The target is a CYTH domain-containing protein from Candidatus Terrybacteria, or possibly one domain of it. Its binding site is a largely hydrophobic surface of strands and helix, with polar residues at the edges. The binder is a helical miniprotein of 72 residues. All structures and outcomes here are computed predictions, untested by experiment.

Target sequence: MREVELKWRITDAAFREGLWRLAIDEERIMRFRALMPHLRQASDDELRARFGPDIIGNLESAFERNIIYRTPEGVEVRLRMTVLHRALHGNADRHYELALKGPPDPDSEFQDRDEQTLPLGSPPGNLVEGFLRRLGWEITDVYEDHRTDLRLGGVLISKRVFPVLGTWMEIEGMPEGILRCAQSFGLTKENAVRKGWRTIWREYCEAHFEAGYDSHQLTFSAVRFKRGGGHRQ

Starting binder: MSIIKEFIKKFLDILDEIPPSKPKYKEDREKLKELYKKFLETEDEEEEDEIGEEFFELAFKLIEAIEKDEEK

Backbone model:
Amino acid sequence: MREVELKWRITDAAFREGLWRLAIDEERIMRFRALMPHLRQASDDELRARFGPDIIGNLESAFERNIIYRTPEGVEVRLRMTVLHRALHGNADRHYELALKGPPDPDSEFQDRDEQTLPLGSPPGNLVEGFLRRLGWEITDVYEDHRTDLRLGGVLISKRVFPVLGTWMEIEGMPEGILRCAQSFGLTKENAVRKGWRTIWREYCEAHFEAGYDSHQLTFSAVRFKRGGGHRQ
Amino acid sequence: MSIIKEFIKKFLDILDEIPPSKPKYKEDREKLKELYKKFLETEDEEEEDEIGEEFFELAFKLIEAIEKDEEK
């Protein structure tokens, strides 16, 4: 399956504002007010309450840990662990998935690549990681984030919150759908990033060399170790 | 052969190298081989995912049981 996406840095406020516009089409609201005079005085909060509860009330967030392995054959494979926030304390709700990503199309203005996925269900994580190690797979990178996904307008919209890197937005789908959706958030193709997360993190580490970050590790525990008094030791 | 099919094959090969300490693992190992054969025969991606999930659910249960037997 082809994965086609773009990334942007975004604030939480801008993300919520953009979701509101996308769900409650601003042009449609203005047309409602023009065609139905008694809606003309309705506040944005009243319109959000009428049309937005399904979007806001249905948003679900998860913690993700992504472990990048290199096989003995030199292939990179991602193991992703996902836990819904509402289930963070239950091991039975940890889902694992392997993903294999092909090289990005260098001629595309989007991050465009083949992706193969293999869901593993919810086994104990130590057994999964132990088995991969037995296969001779070696960890090259680890990165974690909190993720909120929504399918709307024929695209997948993702807010991702990383340690240090902060809040980002991904939009995945057909190219024209991505760009249309981005407009609701005030985002443009010219402001987009089409790099992988490991490249984004590596470039950040290089630009902030004095902070002493590990360019192979973007985790909440490791970054917290570098942020606090004495933790940067 | 797809990289996913090769991965499942390697998983099965590793399981076959673990000496069975009890006959009860024979049926589970045979079921895994059956699931692998079904996986090779399918051309539908959604069916591949379903078979793969069944394979790994059983495989990790088997690994966990074997490890507990080794610990005694």

## Position 14

In the binder's first helix, Ile14 rests against the target's Phe131 and Leu135. Would the I14M variant be a stronger or a weaker candidate than the starting design?

Neither; its predicted binding seems equivalent. The variant cannot be placed reliably on the target, so methionine's contribution is unclear. The starting design remains the running best.

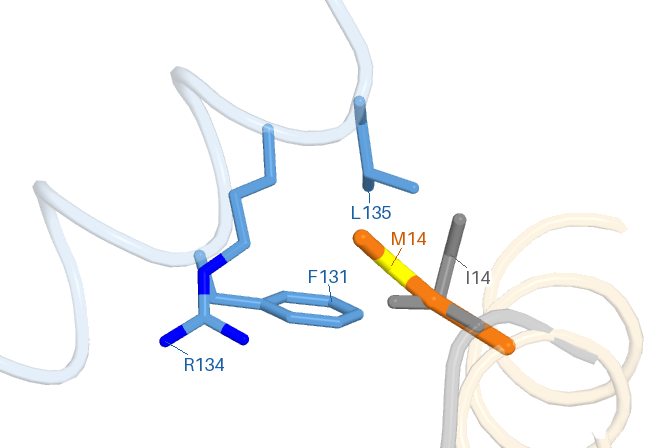
I14M near the target's Phe131 and Leu135, with the old side chain gray, the new one orange and target residues blue. In every panel, a dashed line is a polar contact in that particular model; the text counts only contacts that most of the models share.

## Positions 3 and 14

In the same helix, Ile3 touches the target's Leu100, while Ile14 meets Phe131 and Leu135. Is I3L/I14G bad news for binding?

No, the prediction is good news, and both edits carry forward. Leu3 keeps Leu100 and adds a backbone hydrogen bond to Gln116. Gly14 only grazes its old partners, but the binder's Leu15 now reaches Phe131. Removing bulk may let the helix settle differently, though neither edit can be credited alone.

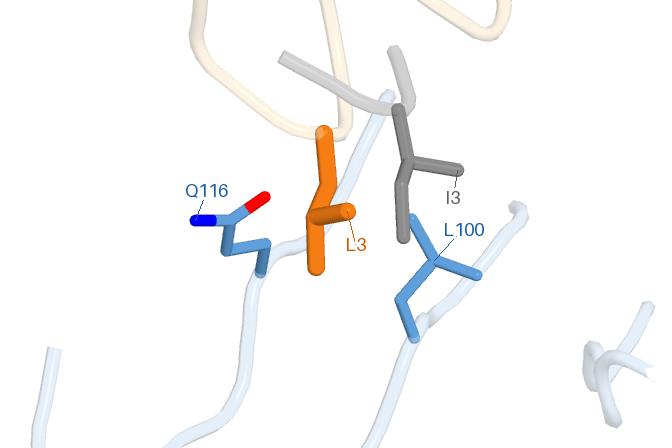
I3L beside the target's Leu100 and Gln116.

## Position 4

The binder's Ile4 contacts the target's Leu100, Gln116 and Leu118, with a backbone hydrogen bond to Gln116. In what direction, if any, would I4K move binding?

Upward, by prediction, making this the running best. Lys4 retains Gln116, lies along Thr117 and hydrogen-bonds to its backbone. A long chain with a polar tip probably suits this strand edge.

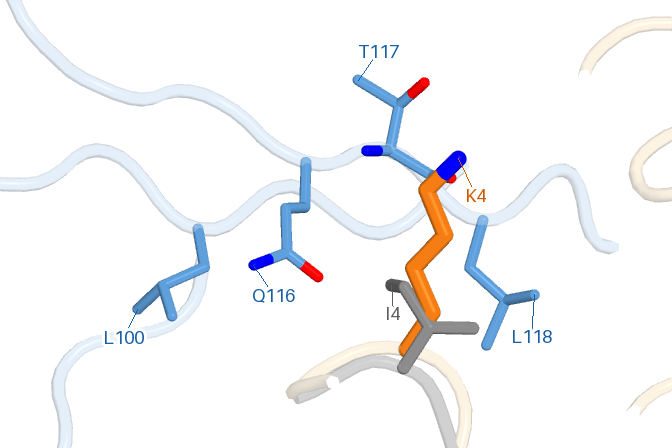
I4K with the target's Leu100, Gln116, Thr117 and Leu118.

## Positions 7 and 15

Along the first helix, Phe7 meets the target's Val77 and Trp137, and Leu15 meets Phe131. Does F7I/L15I help or harm binding?

It is predicted to help, and both edits stay. Ile7 nestles among Leu100, Leu118 and Trp137, Ile15 keeps Phe131, and the binder's Phe11 gains Leu135. Better hydrophobic fit plausibly outweighs lost contacts, including Lys4's with Thr117, but the edits' separate shares are unknown.

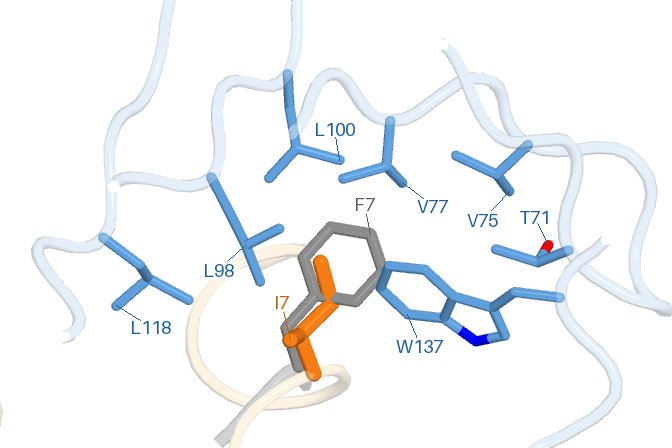
F7I among the target's Val77, Leu100, Leu118 and Trp137.

## Position 53

Glu53, in the binder's third helix, just brushes the target's Pro119. What's the verdict on E53F?

Neutral: predicted binding is about unchanged, and the edit is dropped. Phe53 merely skims Gly121, apparently finding no pocket to bury its ring.

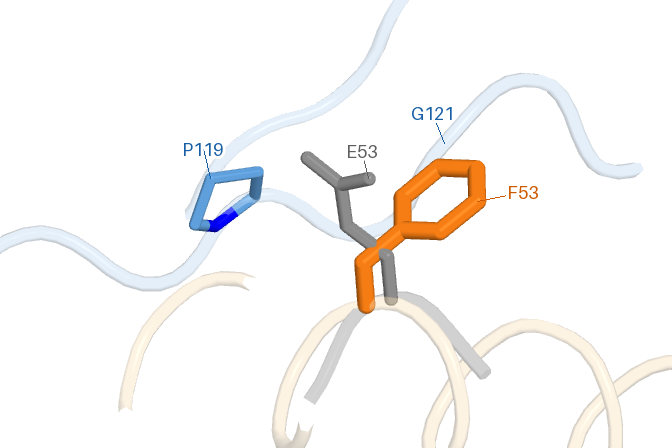
E53F near the target's Pro119 and Gly121.

## Positions 3 and 7

The binder's Leu3 touches the target's Leu100, and Ile7 sits against Leu100, Leu118 and Trp137. Would L3Y/I7D make a stronger or a weaker candidate?

Far weaker, the prediction says, so the running best stands. No dependable bound arrangement emerges. Burying aspartate's charge among hydrophobic side chains is a likely cost, though the bulky tyrosine may contribute.

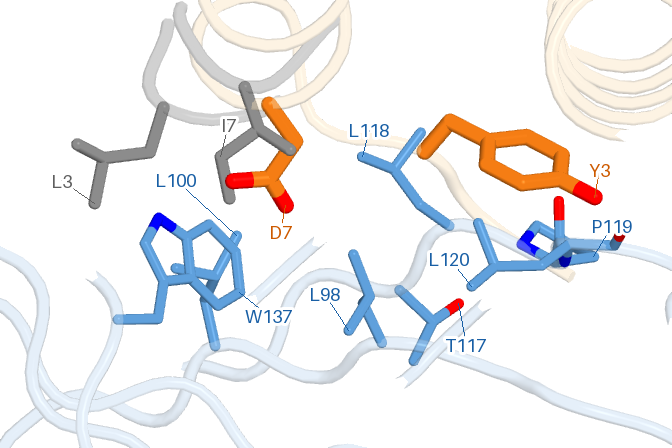
L3Y/I7D laid onto the earlier design's pose, near the target's Leu98, Leu100, Leu118 and Trp137.

## Position 60

From the third helix, Phe60 spans the target's Leu120, Pro123, Leu127 and Val128. Is F60M bad news for binding?

Yes, binding is predicted to weaken, and phenylalanine stays. Met60 retains only Pro123. A slender, flexible chain seems unable to fill the hollow that the broad ring occupies.

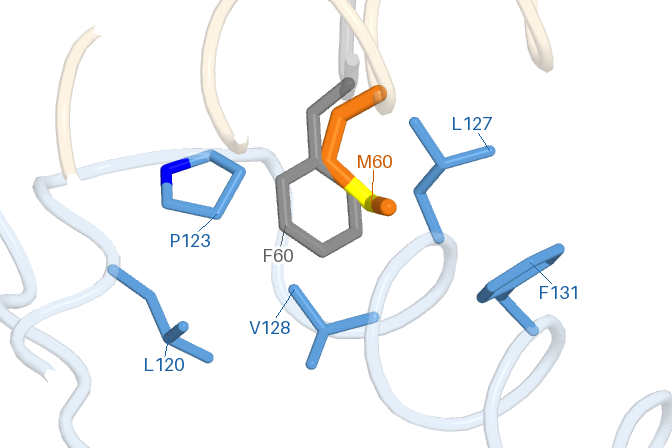
F60M with the target's Leu120, Pro123, Leu127 and Val128.

## Position 64

One helical turn along, the binder's Glu64 leans on the target's Leu127. Which way, if any, would E64I move binding?

Downward, as modelled, so the edit is left behind. Ile64 keeps Leu127 and adds Pro124, so the contacts do not explain the loss. Glutamate may simply suit a partly exposed helical position better.

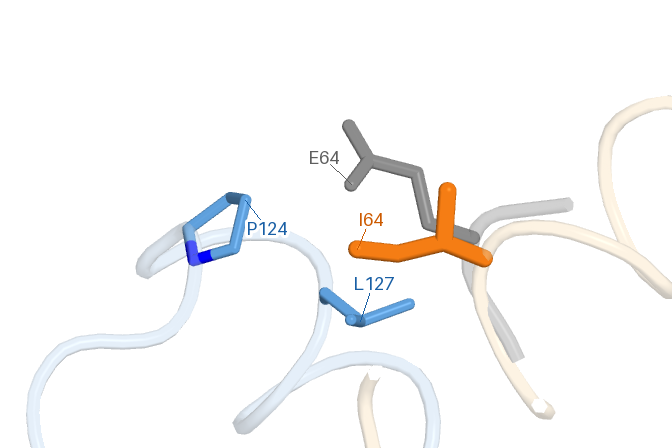
E64I beside the target's Pro124 and Leu127.

## Positions 2 and 4

Ser2, just before the binder's first helix, grazes the target's Gln116, while Lys4 lies against Gln116 and Leu118. Does S2N/K4R help or harm binding?

Neither, really, in the prediction, and the running best holds. Asn2 stays marginal, while Arg4 trades lysine's packing for a hydrogen bond to the Thr117 backbone. These long, positive side chains may serve similarly here.

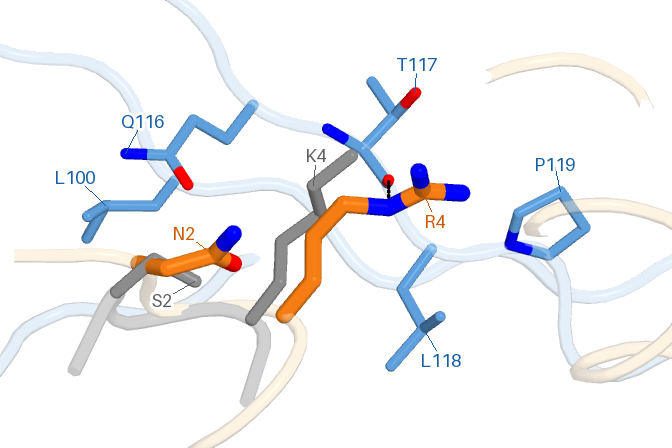
S2N/K4R near the target's Gln116, Thr117 and Leu118.

## Positions 53 and 60

The binder's Glu53 hardly reaches the target's Pro119, while Phe60 covers Leu120, Pro123, Leu127 and Val128. What's the verdict on E53R/F60R?

Unfavourable, with much weaker predicted binding; neither edit is kept. The complex cannot be modelled with confidence. Putting a charge in Phe60's hydrophobic hollow is the likelier cause, given the loss with methionine there, but Arg53 is not tested alone.

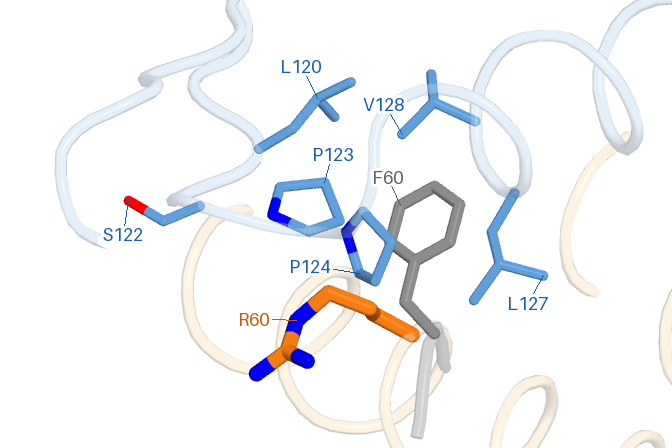
F60R among the target's Leu120, Pro123, Leu127 and Val128.

## Positions 10 and 11

Midway along the first helix, Lys10 forms a salt bridge with the target's Glu73, and Phe11 fits among Leu98, Phe131, Leu132 and Leu135. Would K10F/F11M be a stronger or a weaker candidate?

Much weaker, by prediction, and it is set aside. Its position on the target is uncertain. The pair removes both a charge partner and a central aromatic ring, and either loss could matter.

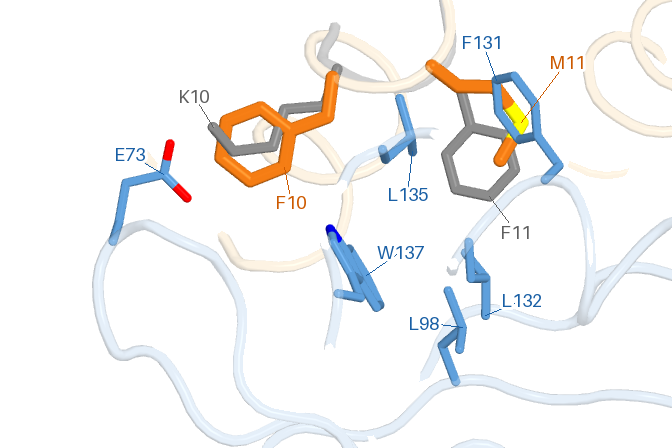
K10F/F11M with the target's Glu73, Leu98, Phe131, Leu132 and Leu135.

## Position 18

In the loop after the first helix, Ile18 touches the target's Arg134. Is I18M bad news for binding?

No, it's good news for predicted binding, and this becomes the running best. Met18 reaches Phe131 as well as Arg134, and the binder's Glu70 forms a salt bridge with Arg134. Methionine's longer, unbranched chain probably extends the hydrophobic contact.

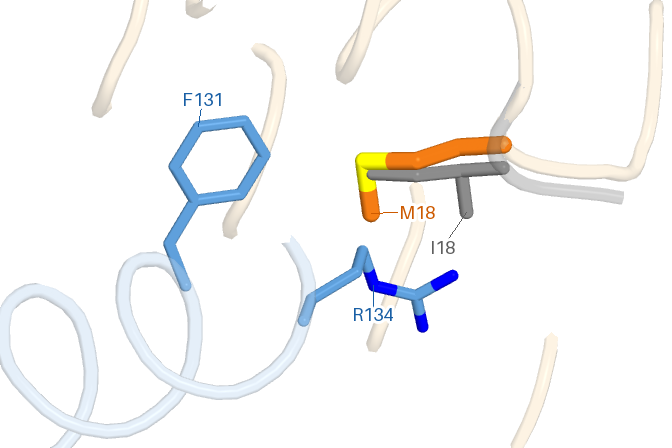
I18M beside the target's Phe131 and Arg134.

## Positions 45 and 67

In the third helix, Glu45 has no lasting target contact, and Glu67 only skims the target's Leu127. In what direction, if any, would E45M/E67W move binding?

Predicted binding stays about where it is, so neither edit is adopted. Met45 grazes the target's Met1, and Trp67 lies across Leu127, Gly130 and Phe131. However, Met18 loses Phe131 and Glu70 loses its salt bridge, so gains and losses may cancel.

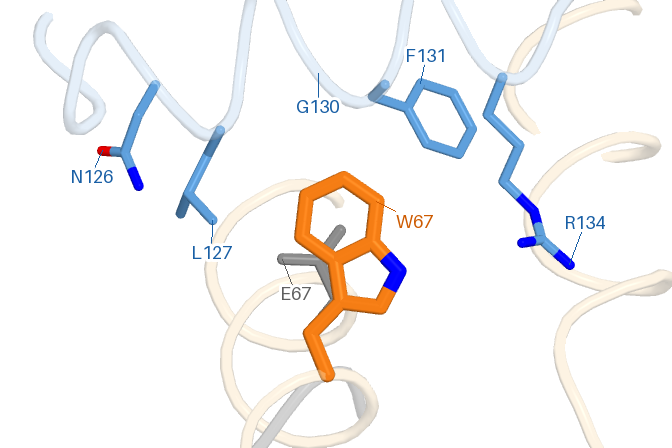
E67W with the target's Leu127, Gly130, Phe131 and Arg134.

## Position 39

Phe39, in the binder's second helix, makes glancing contact with the target's Leu118. Does F39L help or harm binding?

Neither, the prediction suggests, and the running best is unchanged. Leu39 makes no consistent target contact, and some first-helix contacts shift or disappear. This position seems peripheral to the interface.

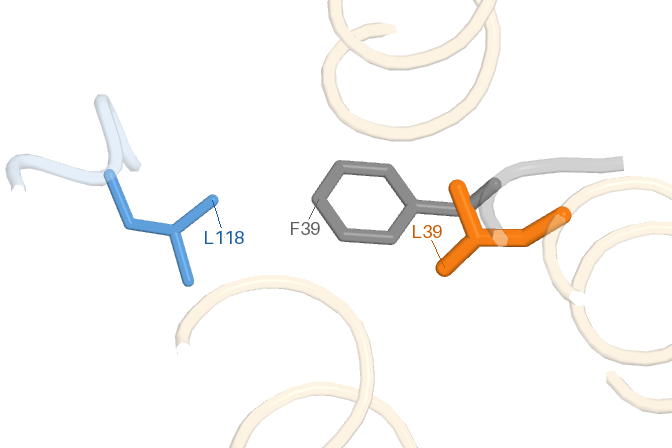
F39L near the target's Leu118.

## Positions 7 and 14

The binder's Ile7 contacts the target's Leu100, Leu118 and Trp137, while Gly14 scarcely meets Phe131 and Leu135. What's the verdict on I7L/G14Y?

Unfavourable: predicted binding falls sharply, and both edits are discarded. Tyr14 contacts Phe131, Arg134 and Leu135 and hydrogen-bonds to Arg134, yet Met18 loses its partners, and Leu7 and the binder's Ile8 lose Leu118. Tyrosine may displace better contacts, or leucine may fit poorly; the pair does not separate these explanations.

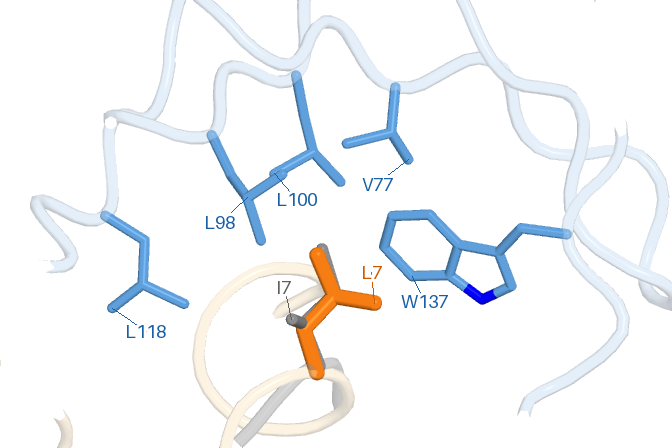
I7L among the target's Leu98, Leu100, Leu118 and Trp137.

## What this target wants

The overall best design carries I3L/I4K/F7I/I14G/L15I/I18M. It is predicted to bind far better than the start, with a confidently modelled interface.

Final binder: MSLKKEIIKKFLDGIDEMPPSKPKYKEDREKLKELYKKFLETEDEEEEDEIGEEFFELAFKLIEAIEKDEEK

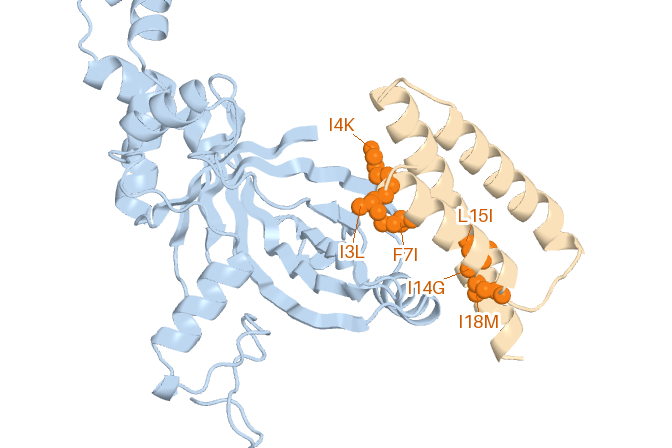
The final complex, with the target pale blue, the binder pale orange and side chains that differ from the start as orange spheres.

The predictions favor a hydrophobic face on the binder's first helix. Leu3, Ile7 and Ile8 cover the target's Leu100, Leu118 and Trp137, while aromatic Phe11 sits among Leu98, Phe131, Leu132 and Leu135. Ile15 and flexible Met18 extend the contact with Phe131. Glycine at 14 accompanies this arrangement, though its benefit is never isolated.

On the third helix, they favor a broad ring at 60, flanked by Phe56 against the target's Leu118 and Leu120 and by Ile63 against Leu127 and Phe131. Around the rim, the preferred design has long polar side chains: Lys4 by Gln116, Glu64 by Leu127, and Lys10 and Glu70 paired with Glu73 and Arg134.

The predictions argue against thinning Phe60 and, from paired edits, against charges at 7 or 60, replacing Lys10 and Phe11 together, or combining Leu7 with Tyr14. Added hydrophobic surface at 45, 53, 64 or 67 brings no predicted gain, so new contacts alone are a poor guide to improvement.